# Editing a minibinder against an acyl-CoA thioesterase

The starting design was a 65-residue minibinder, modelled with one strand paired alongside a strand of its target, an acyl-CoA thioesterase from a Rhodospirillaceae bacterium. All structures and binding outcomes here were computed, and none came from experiment.

Target sequence: MSEDAEIDLTDPDSFEFWAVENIRIADTDMGGHINNTAIAGYVESGRVARLRTAMDQRGPGERWVIANVNIDFRAEAHPPGQVRIGTCLLKLGGKSVTLGAGIFKDDRCIATAHSVMVFLQGTDTAPIPDAVRQSLAAGPKV

Starting design: SLEERIRELLKRLKVNIKFKGGGVSMSIKEYFEYKMKKAKENLSSEEAEKELQFMIDFLERLLSQ

Structure prediction before any mutation:
């Protein structure tokens, strides 16, 4: 339960880390809207980029896997252009992190997400290394 | 078939992914089954094939992590 001190993922000011994705024609459905699976891919791009800021020197076998993703689709959007992908740290556990995301097109929030990522050493879950944990807690570098 | 491939990939997927919109929440398995059904009902063979291939590409990317 977590709960009531939630960060507002629809507010761009909630995010200290940003990535940009170009919207491809293949990302649209027949109605000309960016499809929901493509938006899930944008969420993925943001979390991968954010976690890489804390692991610029990976040890052998160190990787993250997703354990859970919840995505709320909030508005339709259309090509052309780019989406801006905000990612923030919501919770830092021993073996896992919870990241929040906001996806923005033309300054409108089109989706928000919560992702739980688990740290692995090889094929086994493992505690997040201290250096990575400290980097995640300190926030992304500018 | 592409549908069979999607179902194989969904069976291997161990992550819990949920999509919520318009007051409806679906697991990714439920959502892709719905989308395959709608593609069959509403799209040409070529359009449906492209949409199903997009689903395959997404699932393969997740499983490669």
């Amino acid at each position: 339960m977590s709960e009531d001190a939630e960060i507002d993922l629809t507010d761009p000011d909630s995010f200290e880390f940003w990535a940009v994705e170009n919207i491809r024609i293949a990302d649209t459905d027949m109605g000309g809207h960016i499809n929901n699976t493509a938006i899930a891919g944008y969420v993925e791009s943001g979390r991968v980029a954010r976690l890489r800021t804390a692991m610029d020197q990976r040890g052998p076998g160190e990787r993250w896997v997703i354990a859970n993703v919840n995505i709320d689709f909030r508005a339709e959007a259309h090509p052309p252009g780019q989406v801006r992908i905000g990612t923030c740290l919501l919770k830092l556990g021993g073996k896992s992190v919870t990241l929040g995301a906001g996806i923005f097109k033309d300054d409108r929030c089109i989706a928000t997400a919560h992702s739980v990522m688990v740290f692995l050493q090889g094929t086994d879950t493992a505690p997040i290394p201290d250096a990575v944990r400290q980097s995640l807690a300190a926030g992304p570098k500018v | 078939s592409l549908e069979e491939r999607i179902r194989e990939l969904l069976k291997r997927l161990k992550v819990n992914i949920k999509f919520k919109g318009g007051g409806v929440s679906m697991s990714i398995k439920e959502y892709f089954e719905y989308k395959m059904k709608k593609a069959k009902e509403n799209l040409s063979s070529e359009e449906a094939e492209k949409e199903l291939q997009f689903m395959i590409d997404f699932l393969e990317r997740l499983l490669s992590q």

Binder N16, K18 and K20 formed backbone hydrogen bonds along target A67 to F73. Nearby, binder F32, F54 and F58 leaned against the target helix carrying T37, and binder R61 formed a salt bridge with target E44. Each candidate carried one edit to the binder and was compared with the parent sequence, the leading design at that point.

## 1. K20R

K20R was predicted to boost binding. The binder's strand lysine had bonded to the backbone of target I71 and F73 and rested against D72. Arginine kept those contacts, reached target N70 and formed a salt bridge with D72, probably because its longer, forked side chain met the carboxylate more easily. This candidate became the parent sequence.

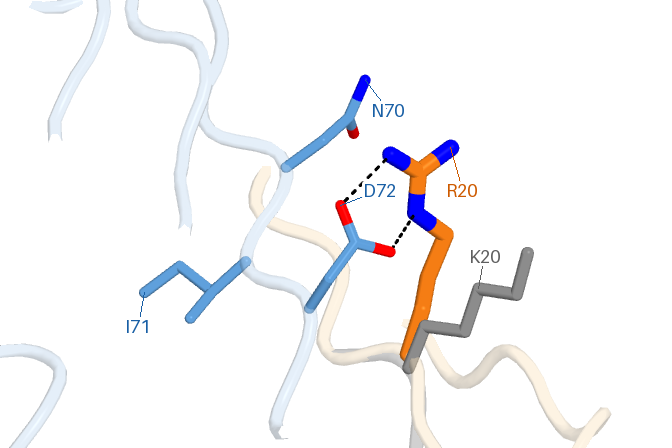
K20R is shown with target N70, I71 and D72, with the old side chain in gray, the new one in orange and target residues in blue. Only one of the repeated predictions is pictured each time, with dashes for its possible hydrogen bonds; only those that persist from model to model count as bonds in the text.

## 2. F19V

With F19V, predicted binding was far weaker. The strand phenylalanine had nestled among target A40, I71 and F73, whereas the valine candidate could not be placed reliably on the target. Valine was probably too short to fill this hydrophobic space between helix and strand.

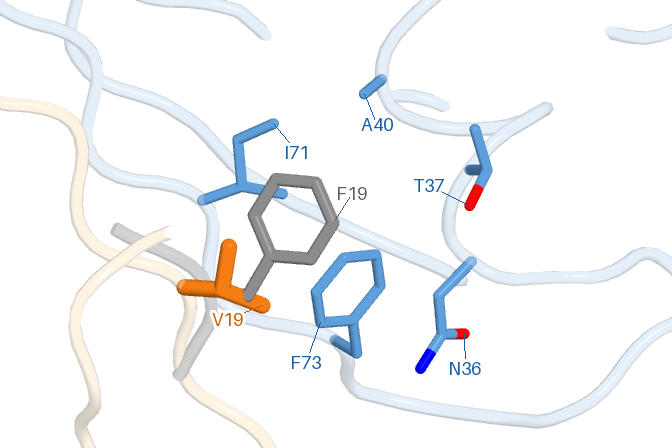
F19V is shown with target N36, T37, A40, I71 and F73.

## 3. N16F

N16F was predicted to be harmful. Asparagine, on the binder's strand, had made backbone hydrogen bonds to target A67 and V69. Phenylalanine kept only the link to V69, suggesting that its ring disturbed this end of the pairing.

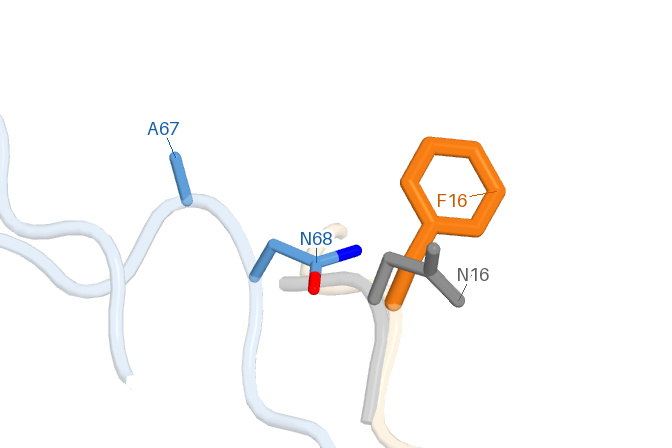
N16F appears beside target A67 and N68.

## 4. F58Q

The predicted effect of F58Q was negative. In the binder's third helix, phenylalanine had covered target T37 and A40. Glutamine still touched T37 and bonded to the backbone of target A26, but left A40, as did binder F19. The new polar contact apparently could not replace the ring's hydrophobic cover.

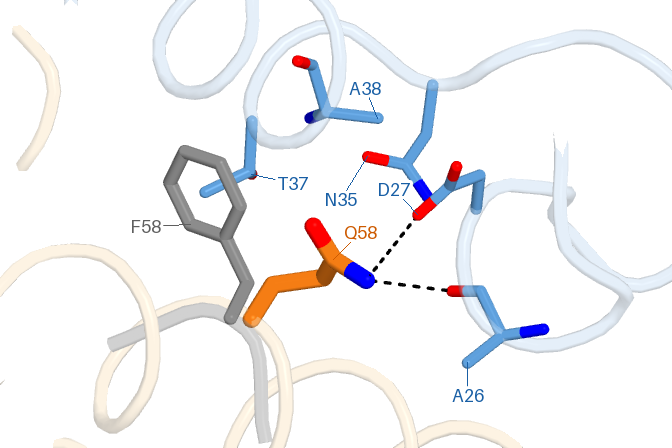
F58Q is shown near target A26, D27, N35, T37 and A38, with the old binder overlaid on the new pose.

## 5. F54L

Predicted binding was stronger with F54L. This third-helix phenylalanine had touched target A26, T37 and A38, while leucine lay against A26, D27 and N35. Binder K50 also gained hydrogen bonds to the backbone of target I25 and T28, although binder N16 lost its bond to target A67. The smaller hydrophobic side chain may have let the helix settle more favorably. The parent sequence now carried K20R and F54L.

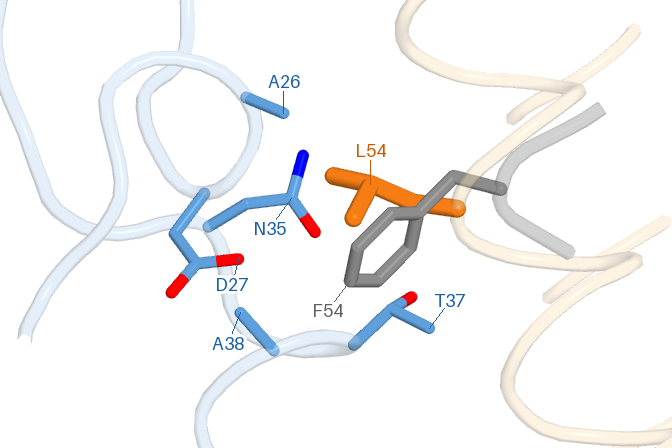
F54L is shown among target A26, D27, N35, T37 and A38.

## 6. L54N

L54N was predicted to diminish binding sharply. Asparagine traded leucine's fit against target A26, D27 and N35 for a hydrogen bond to the A26 backbone, and binder K50 lost its bonds to target I25 and T28. Since the two side chains are similar in size, hydrophobic character seemed to matter here.

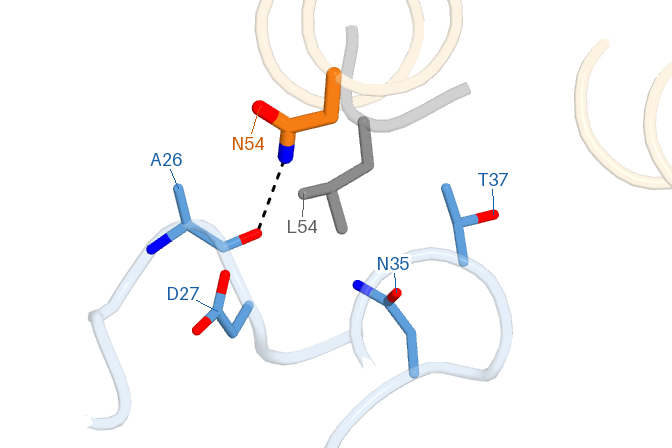
L54N is shown with target A26, D27, N35 and T37.

## 7. R20Y

R20Y made predicted binding much weaker. Tyrosine preserved arginine's strand pairing and its contacts with target N70 and D72, but could not form the salt bridge. Losing the positive charge beside D72 was the likely cost.

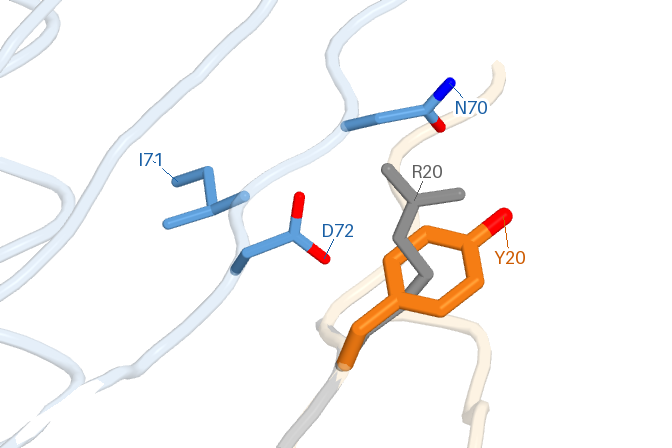
R20Y appears next to target N70, I71 and D72.

## 8. L62K

The predicted effect of L62K was strongly negative. Leucine, late in the third helix, had rested on target I66. Lysine gave up that contact and formed a salt bridge with target E44, but also came close to the positively charged target R47. Binder K50 lost its hold on target I25, A26 and T28 as well. Repulsion and lost hydrophobic contact plausibly outweighed the new bridge.

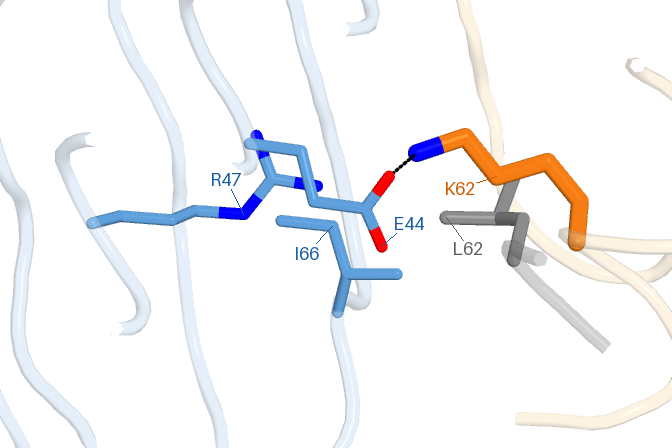
L62K is shown with target E44, R47 and I66.

## 9. R61P

R61P was predicted to be very harmful. Arginine had formed a salt bridge with target E44, and with proline no trustworthy complex emerged. Proline removes the charge and also tends to break helices, so either effect could have been responsible.

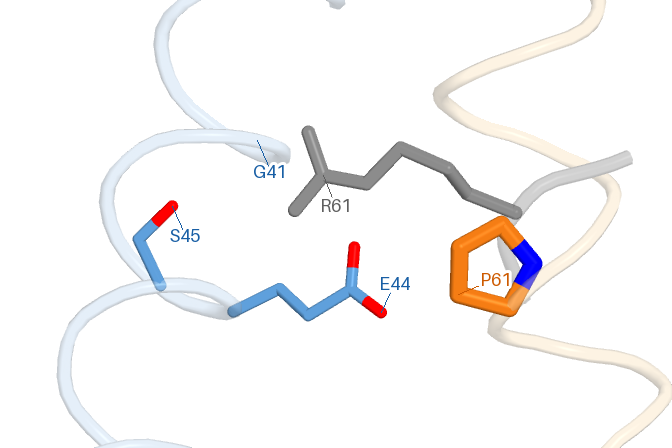
R61P appears near target G41, E44 and S45.

## 10. F58K

With F58K, predicted binding fell steeply. Phenylalanine had lain across target T37, A40 and G41, while the lysine candidate's position was uncertain. Like glutamine before it, lysine probably suited this flat, largely nonpolar stretch of target helix poorly.

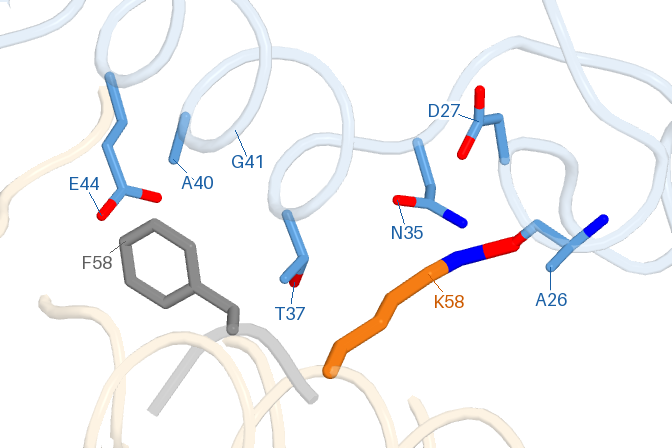
F58K is shown with target residues including T37, A40, G41 and E44.

## 11. F19W

F19W was predicted to diminish binding greatly. Replacing the phenylalanine held by target A40, I71 and F73 left no dependable binding arrangement. Together with the valine result, this suggested a space closely matched to phenylalanine, with little room for a larger ring.

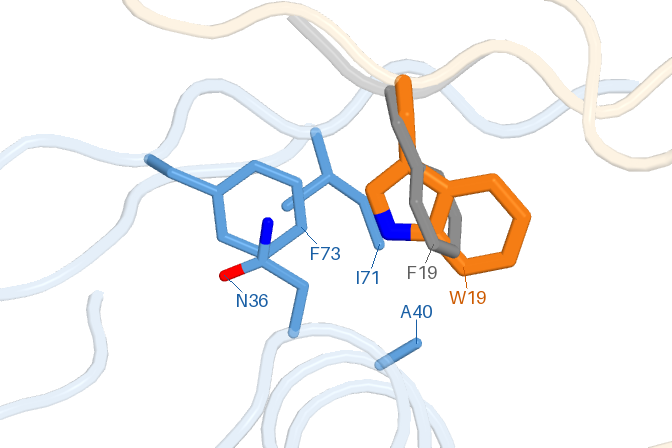
F19W is shown among target N36, A40, I71 and F73.

## 12. K18R

K18R was predicted to be harmless, leaving binding about the same. Both residues bonded to target V69 and I71 through the backbone, which may explain why the swap mattered little. Binder N16 regained its bond to target A67 without clear benefit, and the parent sequence stayed unchanged.

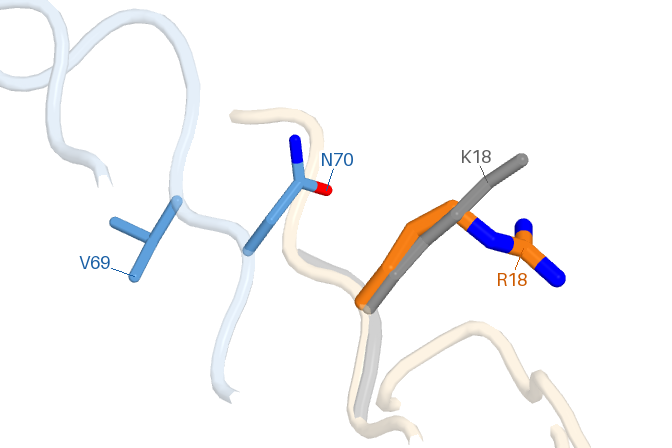
K18R appears alongside target V69 and N70.

## 13. R20M

Predicted binding was weaker with R20M. Methionine kept the strand pairing and still touched target D72, but lost the salt bridge and the contact with target N70. A second uncharged replacement thus pointed to the value of the charge, though the contacts did not explain why tyrosine had cost more.

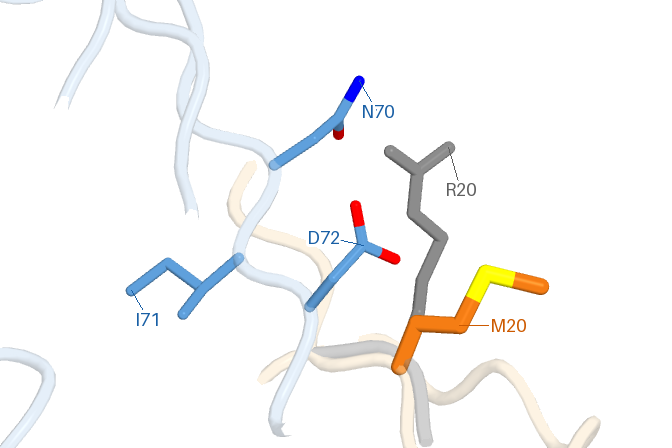
R20M is shown with target N70, I71 and D72.

## 14. V15Y

The predicted effect of V15Y was negative. Valine, in the loop leading into the binder's strand, had touched target I66 and A67. Tyrosine retained only I66, perhaps because its ring was too bulky to sit close to the target strand.

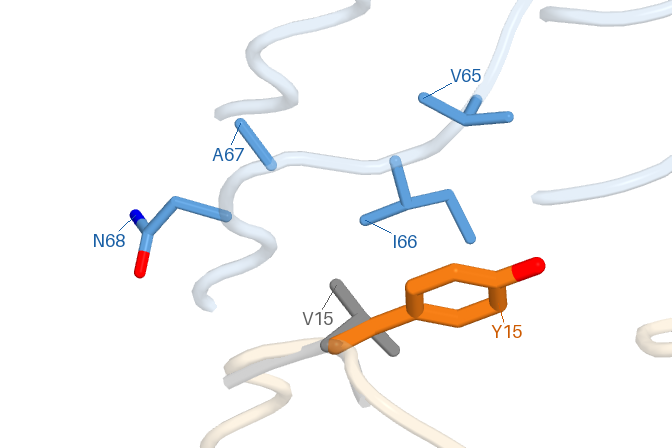
V15Y appears beside target V65, I66, A67 and N68.

## 15. V15W

V15W was predicted to be highly harmful. Where valine had fitted against target I66 and A67, tryptophan gave no credible docked structure. That was consistent with crowding that worsened as the side chain grew.

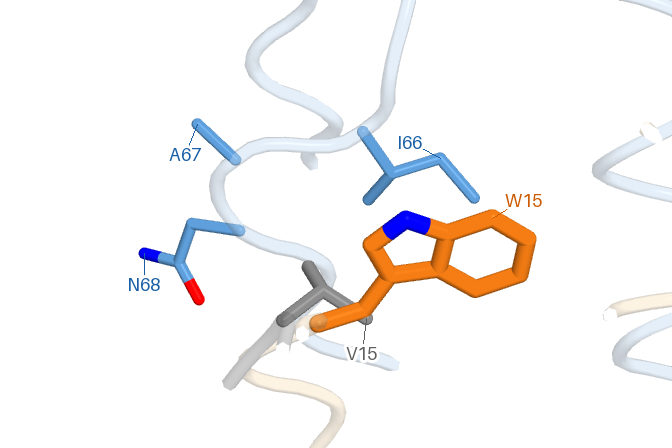
V15W is shown with target I66, A67 and N68.

## 16. L62R

L62R left predicted binding far weaker. Arginine replaced the leucine resting on target I66, and the complex could not be modelled with confidence. As with lysine, a positive charge near target R47 was a plausible cause.

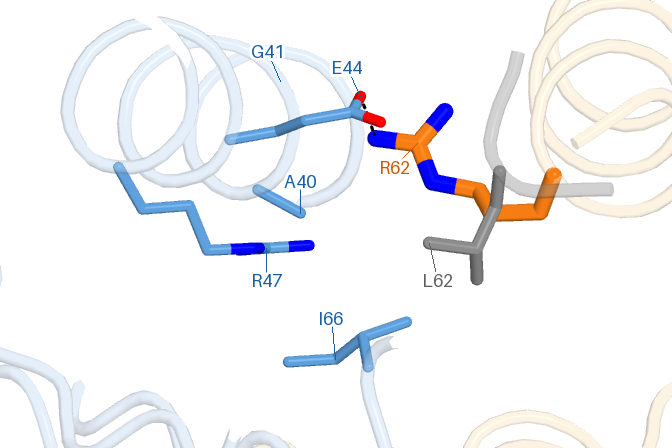
L62R is shown near target A40, G41, E44, R47 and I66.

## 17. V15A

V15A was predicted to be helpful. Alanine kept valine's contacts with target I66 and A67, while binder N16 recovered its backbone bond to target A67 and binder L62 gained contact with target E44. Less bulk probably eased the binder's approach, since that recovered bond had brought no clear gain with K18R. The edit was kept.

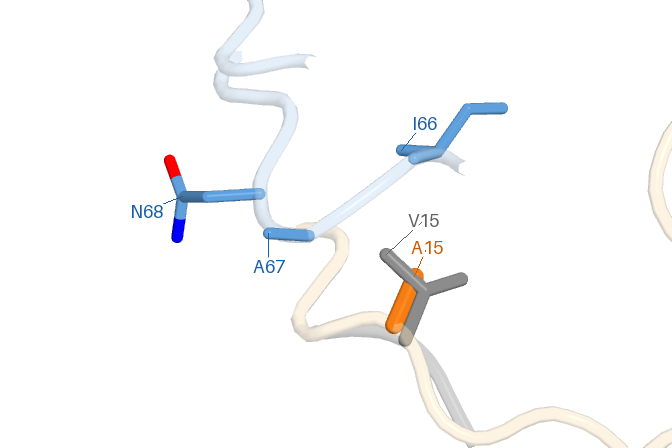
V15A appears next to target I66, A67 and N68.

## The resulting design

The best design overall combined V15A, K20R and F54L. Its predicted binding was far stronger than that of the starting design, and its interface was modelled with confidence.

Final design: SLEERIRELLKRLKANIKFRGGGVSMSIKEYFEYKMKKAKENLSSEEAEKELQLMIDFLERLLSQ

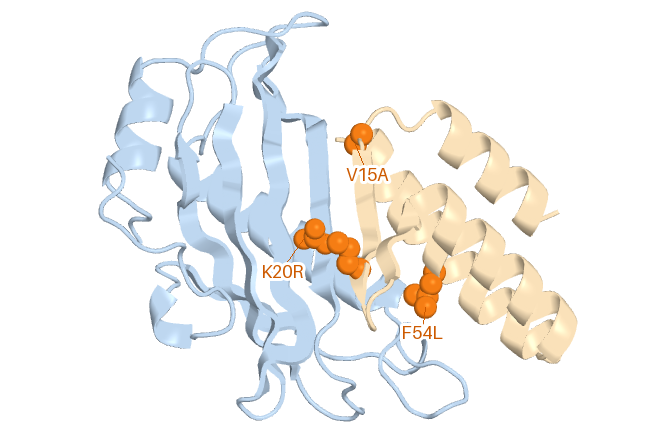
The whole final complex is shown with the target in pale blue, the binder in pale orange and the side chains that differ from the start as orange spheres.

## What this target wants from a binder

The predictions favored a binder strand paired along target A67 to F73, with a small residue at binder position 15, phenylalanine at 19 between target A40, I71 and F73, and arginine at 20 facing target D72. Asparagine was preferred to phenylalanine at binder position 16, while lysine and arginine served about equally at 18.

On the binder's third helix, they favored leucine at 54 against target A26 and N35, phenylalanine at 58 over target T37, A40 and G41, and leucine at 62 on target I66. Binder R61 paired with target E44, though it was compared only with proline.

The changes predicted to be worth avoiding were large rings at binder positions 15 and 16, a smaller or larger side chain at 19, loss of charge at 20, polar residues at 54 or 58, proline at 61 and positive charge at 62. At 54, 58 and 62, a new hydrogen bond or salt bridge did not make up for replacing a hydrophobic side chain.